Designing a minibinder for the copper chaperone PCu(A)C

The target is the copper chaperone PCu(A)C from Paracoccaceae.

Target sequence: MKRLLTAALCLATTPAFAGGITIDDAYARASRPGAPTGAMFMAITNTAETADRLIGAASPVAQMVELHTHIEADGIMRMRPIEGGIEVQAGQTHMLQRGGDHVMLMGVTETLENGDVVPLVLTFEQAGEVELEVVVDNDREQGHGN

Starting binder: DIRNVKFPLMLKFEEAGGDPMEDSDEVQDFIEEKYEKFKEENPLDEEELDEKFYKSIEKEFEKFIKEFLKRKREEAAQ

This is the structural model for those sequences.
């Protein structure tokens, strides 16, 4: 008789939760159809009593995953990697959104198509690794990019 | 596969101060147009094609993105 020690793998849904960090409304989009670049957006809530910091991100579908922000310099919005990560204060919900902080995917191995599910691991200083699955929605927020 | 050449080219664009997500359509169009023309003129297997294309376009691309970013900066200043 075989043992029943096989743990059922439960797919992480939105929201994801670990160590006081809750992730809601996560989605990904490509920069354009067929592009090797994409971005992920989400709401990050820190329910802990102390600040935390998002310091890293990784996904098996991209050769490089970076935390980026937009800064204004000389009247121009520029995208820059974030040094030192993204702080999320105790009780804060911090938005990763277009025109602000976001997760950048570069060198994606497959085209990001609507309905695809992209695995993502976020690394927080206090909470540690937070695993989630991010749906691709290329039509979100700026109208439809059909 | 054009993505194998787009990735390193878009990385150069980012390193020069560009936004590979929001303000990159013209840059990606440049790459795609040059790649398709190169592919038509050079019937090679995919891996060899991508390597030769990258080497053939690298300097022209660097010049293109410098001019593109300069124009964007000038437009924003006006």
């Amino acid at each position: 008789m075989k043992r029943l020690l096989t743990a059922a793998l439960c797919l992480a849904t939105t929201p994801a939760f670990a160590g006081g960090i809750t992730i809601d409304d996560a989605y990904a989009r490509a920069s354009r159809p067929g592009a090797p670049t994409g971005a992920m957006f989400m709401a990050i809530t820190n329910t802990a009593e102390t600040a935390d910091r998002l310091i890293g991100a990784a996904s098996p579908v991209a050769q490089m995953v970076e935390l980026h922000t937009h800064i204004e310099a000389d009247g121009i919005m520029r995208m820059r990697p974030i040094e030192g990560g993204i702080e999320v204060q105790a009780g804060q919900t911090h938005m990763l959104q277009r025109g602000g902080d976001h997760v950048m995917l570069m060198g994606v191995t497959e085209t990001l198509e609507n309905g695809d599910v992209v695995p993502l691991v976020l690394t927080f200083e206090q909470a540690g690794e937070v695993e989630l699955e991010v749906v691709v929605d290329n039509d979100r927020e700026q109208g439809h990019g059909n | 596969d054009i993505r194998n050449v787009k990735f390193p080219l878009m990385l150069k664009f980012e390193e020069a101060g560009g936004d590979p997500m929001e303000d990159s359509d013209e840059v990606q169009d440049f790459i795609e147009e040059k790649y398709e023309k190169f592919k038509e003129e050079n019937p090679l297997d995919e891996e060899e094609l991508d390597e030769k294309f990258y080497k053939s376009i690298e300097k022209e691309f660097e010049k293109f993105i410098k001019e593109f970013l300069k124009r964007k900066r000038e437009e924003a200043a006006q």

All structures and binding effects here are model predictions, and experiments might show something different.

What does p.Gln28Phe do in the starting binder's second helix?

Prediction: Predicted affinity falls. Neither version has a reliable placement on the target, so contacts cannot explain the drop. The starting binder remains the parent sequence, which changes only when a design beats it.

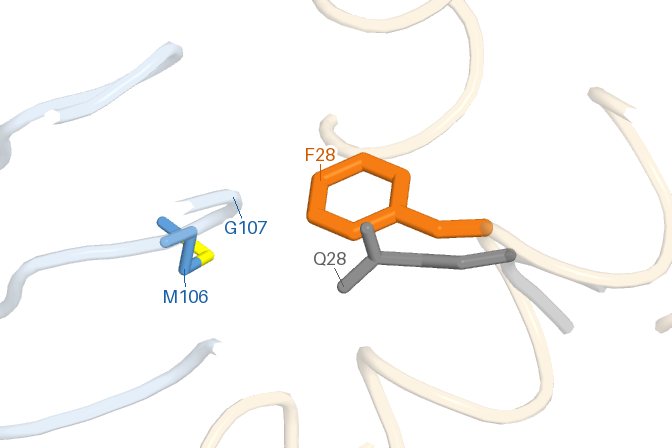
An overlay of p.Gln28Phe near target Met106 and Gly107, with the old side chain gray, the new one orange and target residues blue. The close-ups each come from a single predicted structure, whose polar contacts are dashed; the description keeps to bonds found in a majority of the models.

How does a design with p.Arg3Leu, p.Phe7Thr and p.Gln28Leu fare?

Prediction: It scores far above the parent sequence and replaces it. A well-defined complex appears, with binder Leu3 against target Pro36, Glu110 and Thr111, Thr7 against Gly107, and Leu28 against Arg32, Ala35 and Pro36. The two leucines plausibly supply nonpolar cover around that proline, though no single edit can be credited.

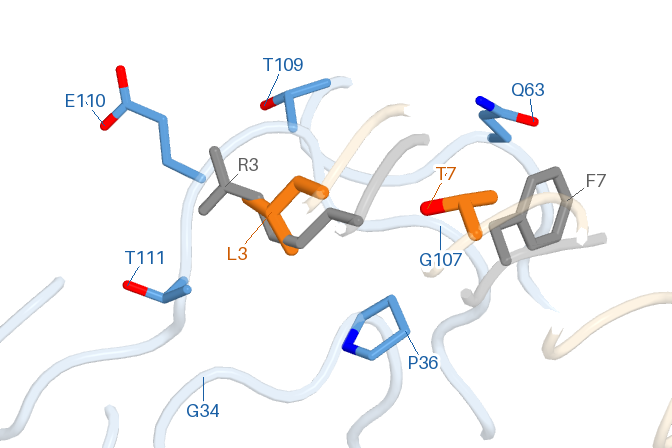
Edits p.Arg3Leu and p.Phe7Thr with target Pro36, Gly107, Glu110 and Thr111.

What follows from p.Leu3Val, p.Glu22Leu and p.Ser24Arg?

Prediction: Predicted affinity is much lower, and the binding position becomes uncertain. Valine shortens the side chain covering target Pro36, leucine cannot keep binder Glu22's salt bridge to target Arg98, and a bulky arginine replaces the serine that hydrogen-bonds to target Ser31. Any of these could be responsible.

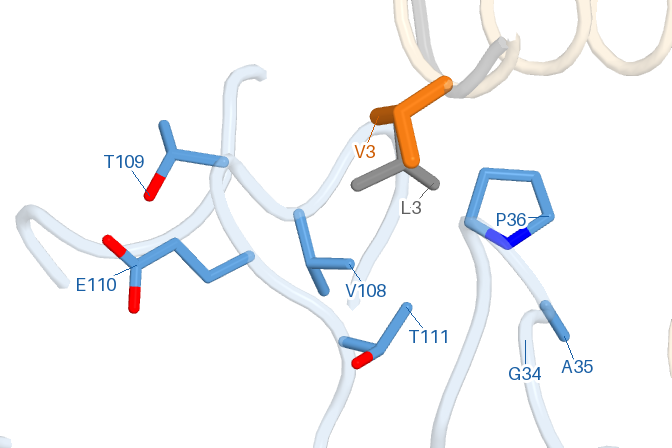
An overlay of p.Leu3Val near target Pro36, Glu110 and Thr111.

What is the effect of p.Met21Ile, in the loop between the binder's first two helices?

Prediction: The design is predicted to bind worse. Isoleucine keeps methionine's contacts with target Thr37, Gly38, Ala39 and Met104 but misses Ser31 and Met79. Binder Leu3 also leaves target Glu110 and Thr111. New contacts with target His68 and Ile76 apparently do not compensate in this background.

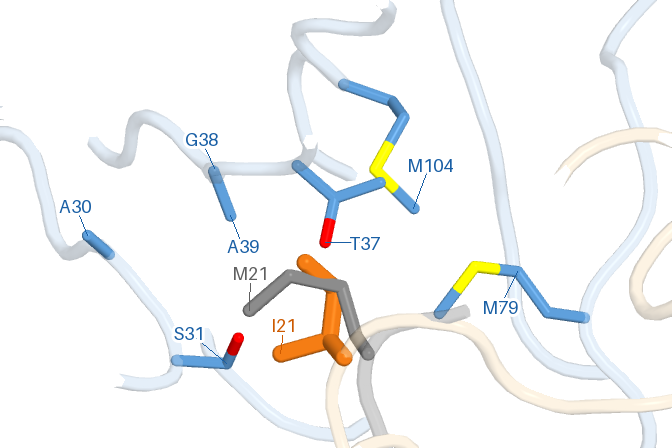
Edit p.Met21Ile among target Ser31, Thr37, Ala39, Met79 and Met104.

How do p.Met21Leu, p.Glu32Gln and p.Arg73Asp work together?

Prediction: They come out far behind in the prediction, with no dependable complex. Leucine reshapes the loop's packing, and neutral glutamine gives up a salt bridge to target Arg32. Aspartate removes a positive charge from beside target Arg78, which sounds helpful, but its own effect cannot be separated out.

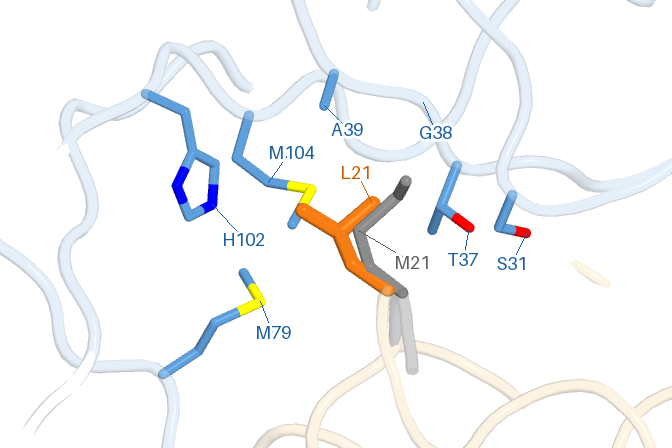
An overlay of p.Met21Leu near target Ser31, Met79 and Met104.

What happens with p.Asn4Ala, p.Glu14Trp and p.Phe68Tyr?

Prediction: Predicted affinity rises, and this becomes the parent sequence. In the binder's first helix, Glu14 sits near the similarly charged target Glu66, whereas Trp14 lies against Met64, His68 and Met79. Trading repulsion for a broad aromatic surface is a likely explanation, since binder positions 4 and 68 make no lasting target contact, but the edit is not tested alone. Binder Asp19 and Met21 meanwhile lose touch with target Met79.

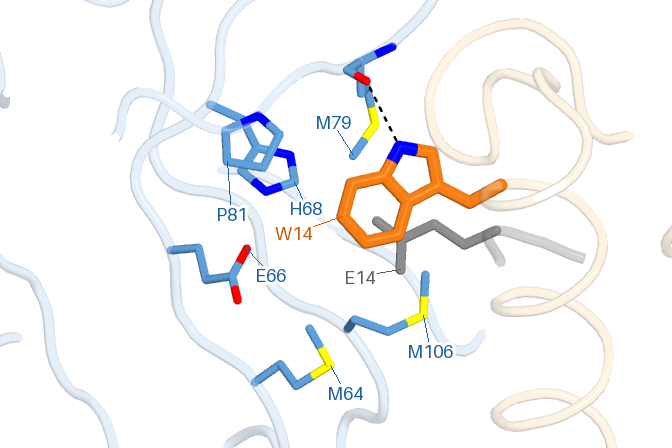
Edit p.Glu14Trp with target Met64, Glu66, His68 and Met79.

What does p.Met21Ile do in this background?

Prediction: The design is predicted to bind better, and the edit is kept. Here methionine touches neither target Met79 nor Met104. Isoleucine reaches both and makes a backbone hydrogen bond to Ser31, while binder Pro20 regains one to target Thr37. The same edit lost ground earlier, so its value seems to depend on how the surrounding residues seat the loop.

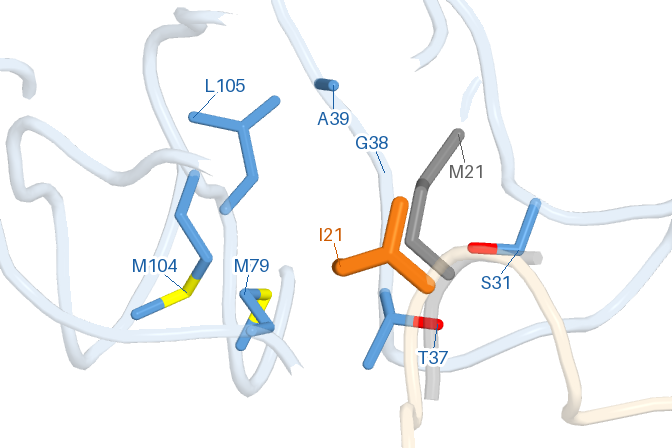
Edit p.Met21Ile beside target Ser31, Thr37, Met79 and Met104.

Where do p.Thr7Phe, p.Trp14Leu and p.Ile65Val leave the binder?

Prediction: It scores below the parent sequence. Binder Phe7 adds contacts with target Gln63, Met64 and Met106, and position 65 stays off the interface. Leu14 touches target His68 and Met104, but lacks tryptophan's packing on Met64 and Met79 and its hydrogen bond to the Met79 backbone. That loss may outweigh the added surface.

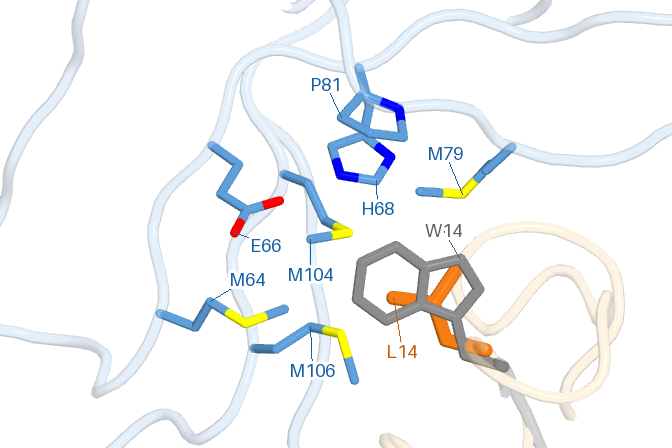
Edit p.Trp14Leu with target Met64, His68, Met79 and Met104.

What comes of p.Asp19Glu, p.Ile21Met and p.Asp25Ile?

Prediction: Predicted affinity falls sharply, leaving no trustworthy placement. Glutamate lengthens the side chain that hydrogen-bonds to target His70, methionine undoes the gain at binder position 21, and isoleucine cannot form Asp25's salt bridge with target Arg32. All three may contribute.

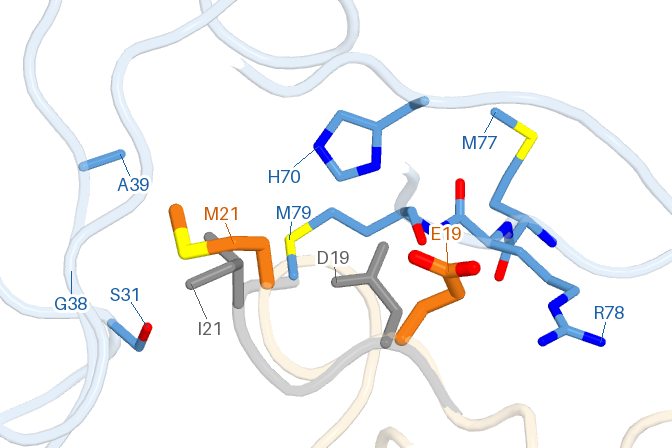
An overlay of p.Ile21Met and p.Asp19Glu near target Ser31, His70 and Met79.

How does p.Asp19Trp fare on its own?

Prediction: It scores far below the parent sequence, and the complex is no longer well defined. Binder Asp19 hydrogen-bonds to target His70. A large indole probably cannot reproduce that bond and may crowd the loop.

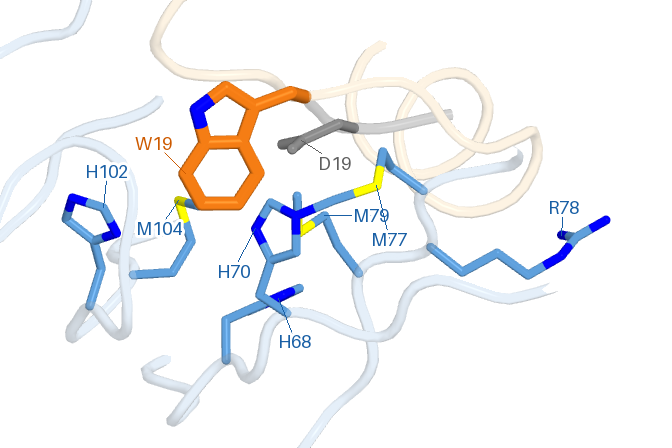
Edit p.Asp19Trp near target His68, His70 and Met79.

And what about p.Asp19Tyr?

Prediction: This design is also predicted to bind much worse, without a settled position. Tyrosine can hydrogen-bond, but its hydroxyl is uncharged and far from the backbone. The site by target His70 seems to suit a short acidic side chain.

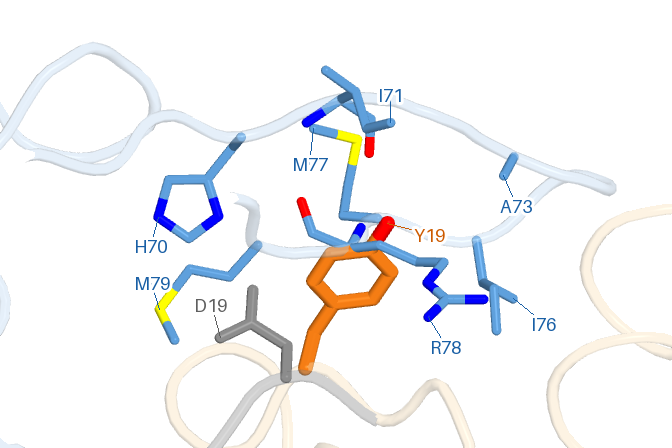
An overlay of p.Asp19Tyr near target His70, Met77 and Arg78.

What do p.Pro20Arg, p.Leu28Val and p.Asp29Glu do?

Prediction: Predicted affinity is far lower, and the placement is unreliable. Binder Pro20 rests on target Met79 and Met106, a nonpolar surface that probably suits arginine poorly. Valine offers target Arg32 and Ala35 less reach than leucine, while glutamate keeps the charge but lengthens a salt-bridge partner of Arg32. Their separate costs are unknown.

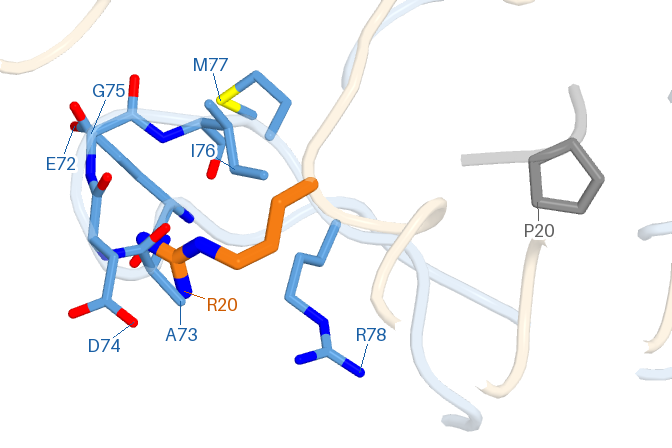
An overlay of p.Pro20Arg with target Ile76, Met77 and Arg78.

How does the binder respond to p.Met10Lys, p.Pro20Gly and p.Ala76Val?

Prediction: It comes out well behind in the prediction, with no clear binding position. Lysine brings charge to where binder Met10 meets target Pro36, and valine adds bulk by target Gly75. Glycine removes the ring lying on target Met79 and Met106 and may loosen the loop.

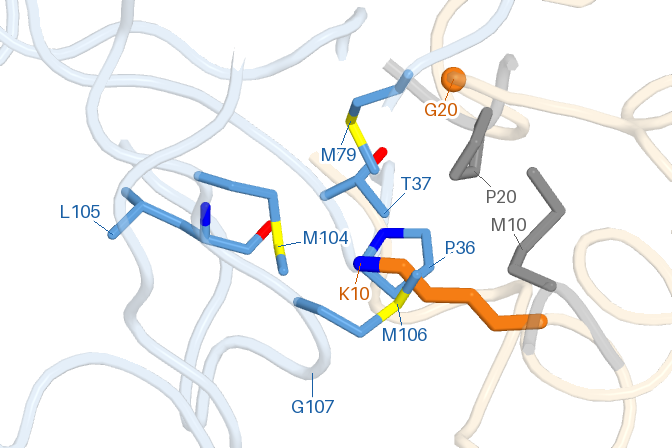
An overlay of p.Pro20Gly and p.Met10Lys near target Pro36, Met79 and Met106.

What is the result of p.Leu3Glu, p.Leu28Ala and p.Lys72Leu?

Prediction: Predicted affinity drops steeply, and no reliable complex forms. Glutamate puts a negative charge near target Glu110, and alanine removes most of the side chain meeting target Arg32 and Ala35. Binder Lys72 only grazes target Ile76, making the two lost leucines the likelier causes.

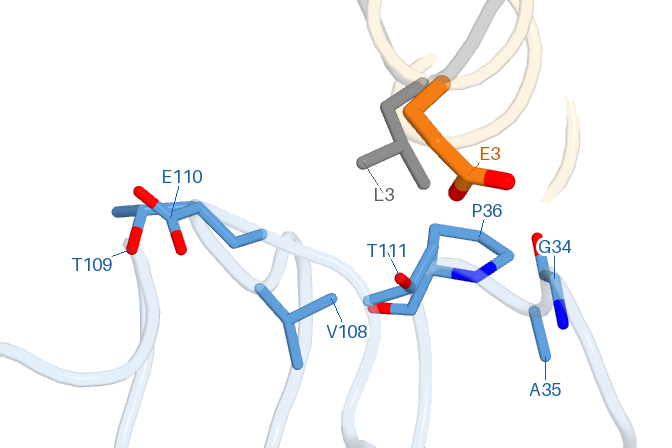
An overlay of p.Leu3Glu near target Pro36, Val108 and Glu110.

How do p.Lys6Leu, p.Thr7Phe and p.Trp14Phe perform in the first helix?

Prediction: The design scores far below the parent sequence and cannot be placed with confidence. Phe7 adds bulk by target Gly107, while the other edits remove two hydrogen-bond donors: binder Lys6 bonds to the backbone of target Gly34, and Trp14 to that of Met79. An aromatic ring alone may not be enough at position 14.

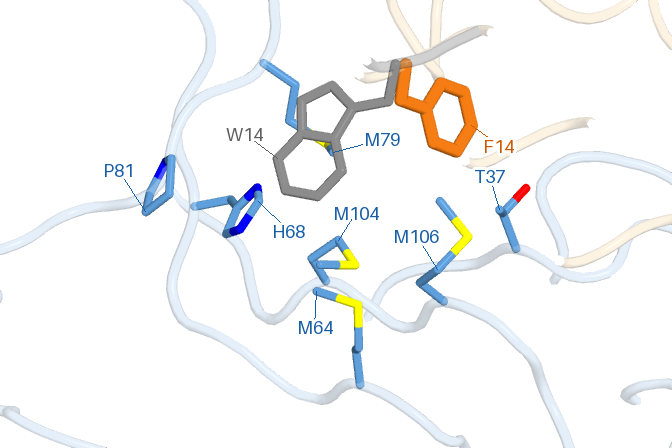
An overlay of p.Trp14Phe near target Met64, His68 and Met79.

What changes with p.Leu28Ile, p.Leu69Ile and p.Arg73Tyr?

Prediction: Predicted affinity is lower. Binder Ile28 keeps target Arg32 but trades Ala35 for Pro36. In the third helix, Tyr73 settles against target Ile76 as position 69 loses its faint contact there. Binder Trp14 also loses its bond to the target Met79 backbone, so a shift across the interface may explain the drop.

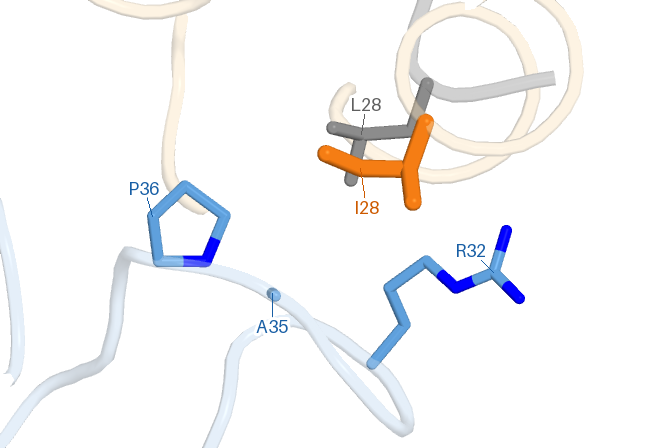
Edit p.Leu28Ile with target Arg32, Ala35 and Pro36.

What happens when p.Thr7Phe is joined by p.Ile21Leu and p.Ser24Thr?

Prediction: Predicted affinity is higher, making this the new parent sequence. Binder Phe7 spreads over target Gln63, Met64, Met106 and Gly107. Leu21 keeps the backbone bond to target Ser31 and trades Thr37 and Met79 for packing on Ser31, Ala39 and His102, while Thr24 sits more firmly on Ser31. Binder Trp14 leaves target Met64 for Pro81 and Met106. Closer packing probably helps, but the credit is shared: Phe7 and Leu21 both appear in losing designs with other companions.

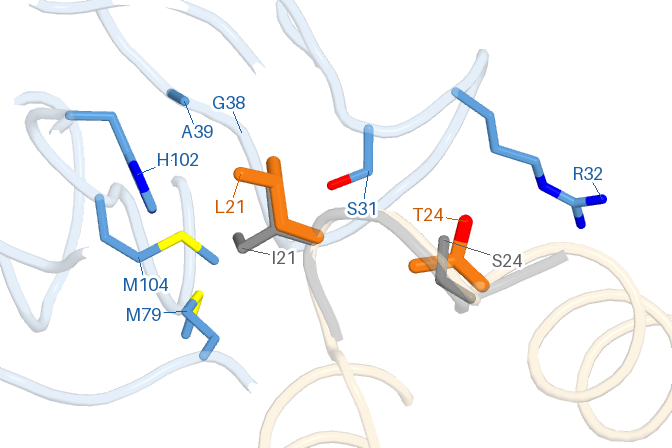
Edits p.Ile21Leu and p.Ser24Thr with target Ser31, Ala39, His102 and Met104.

What does p.Gly17Trp do in the binder's loop?

Prediction: The design is predicted to bind far worse and sits differently on the target. Glycine has no steady contact, and tryptophan only brushes target Met77. The loop may need glycine's small size or backbone freedom to hold its shape.

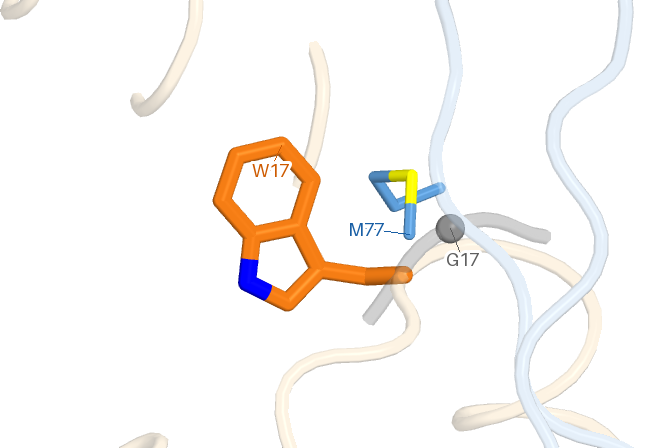
An overlay of p.Gly17Trp near target Met77.

How does a design with p.Leu3Thr, p.Trp14Phe and p.Asp19Lys compare?

Prediction: It comes out far behind in the prediction, with an uncertain placement. Threonine offers target Pro36 less nonpolar surface, phenylalanine cannot hydrogen-bond to the target Met79 backbone, and lysine reverses the charge beside target His70. Each could be costly.

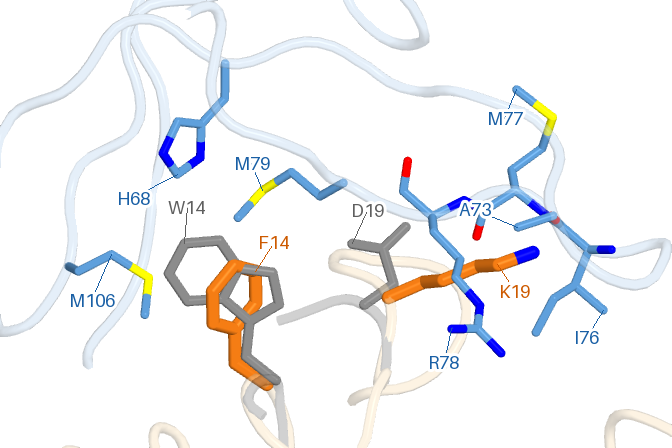
An overlay of p.Trp14Phe and p.Asp19Lys near target His68, Arg78 and Met79.

The best design overall is the one made with p.Thr7Phe, p.Ile21Leu and p.Ser24Thr. It also carries Leu3, Ala4, Trp14, Leu28 and Tyr68 from earlier edits, and is predicted to bind far better than the starting binder, with a well-defined interface.

Final binder: DILAVKFPLMLKFWEAGGDPLEDTDEVLDFIEEKYEKFKEENPLDEEELDEKFYKSIEKEFEKFIKEYLKRKREEAAQ

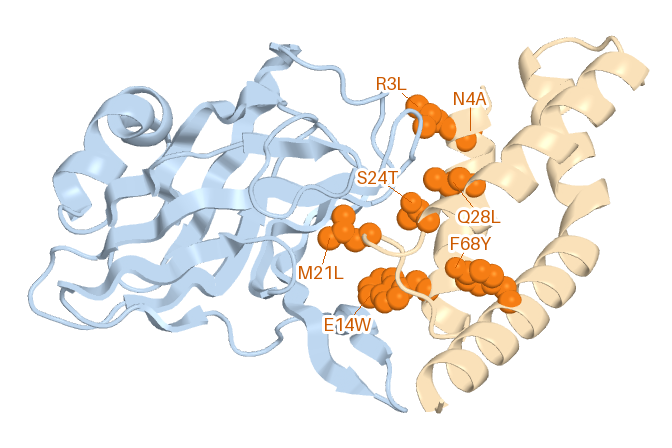
The whole final complex, with the target pale blue, the binder pale orange and side chains that differ from the start as orange spheres.

The predictions favor nonpolar cover for the target's Pro36 loop, supplied by binder Leu3, Met10 and Leu28, with Lys6 bonding to the target Gly34 backbone. On the target's methionine-rich strands they favor tryptophan at binder position 14, which both packs and hydrogen-bonds, together with Pro20. Phe7 and Leu21 fit this surface in the best design, though their worth appears to depend on their neighbors, and Thr24 rests on target Ser31.

Acidic residues complete the predicted interface: binder Asp19 by target His70, Glu22 by Arg98, and Asp25, Asp29 and Glu32 around Arg32. The clearest things to avoid, shown by single edits, are aromatic rings at binder position 19 and tryptophan at 17. Combined edits also argue, less directly, against shrinking or charging the leucines at 3 and 28, replacing Trp14 or Pro20, and removing the acids that face the target's arginines.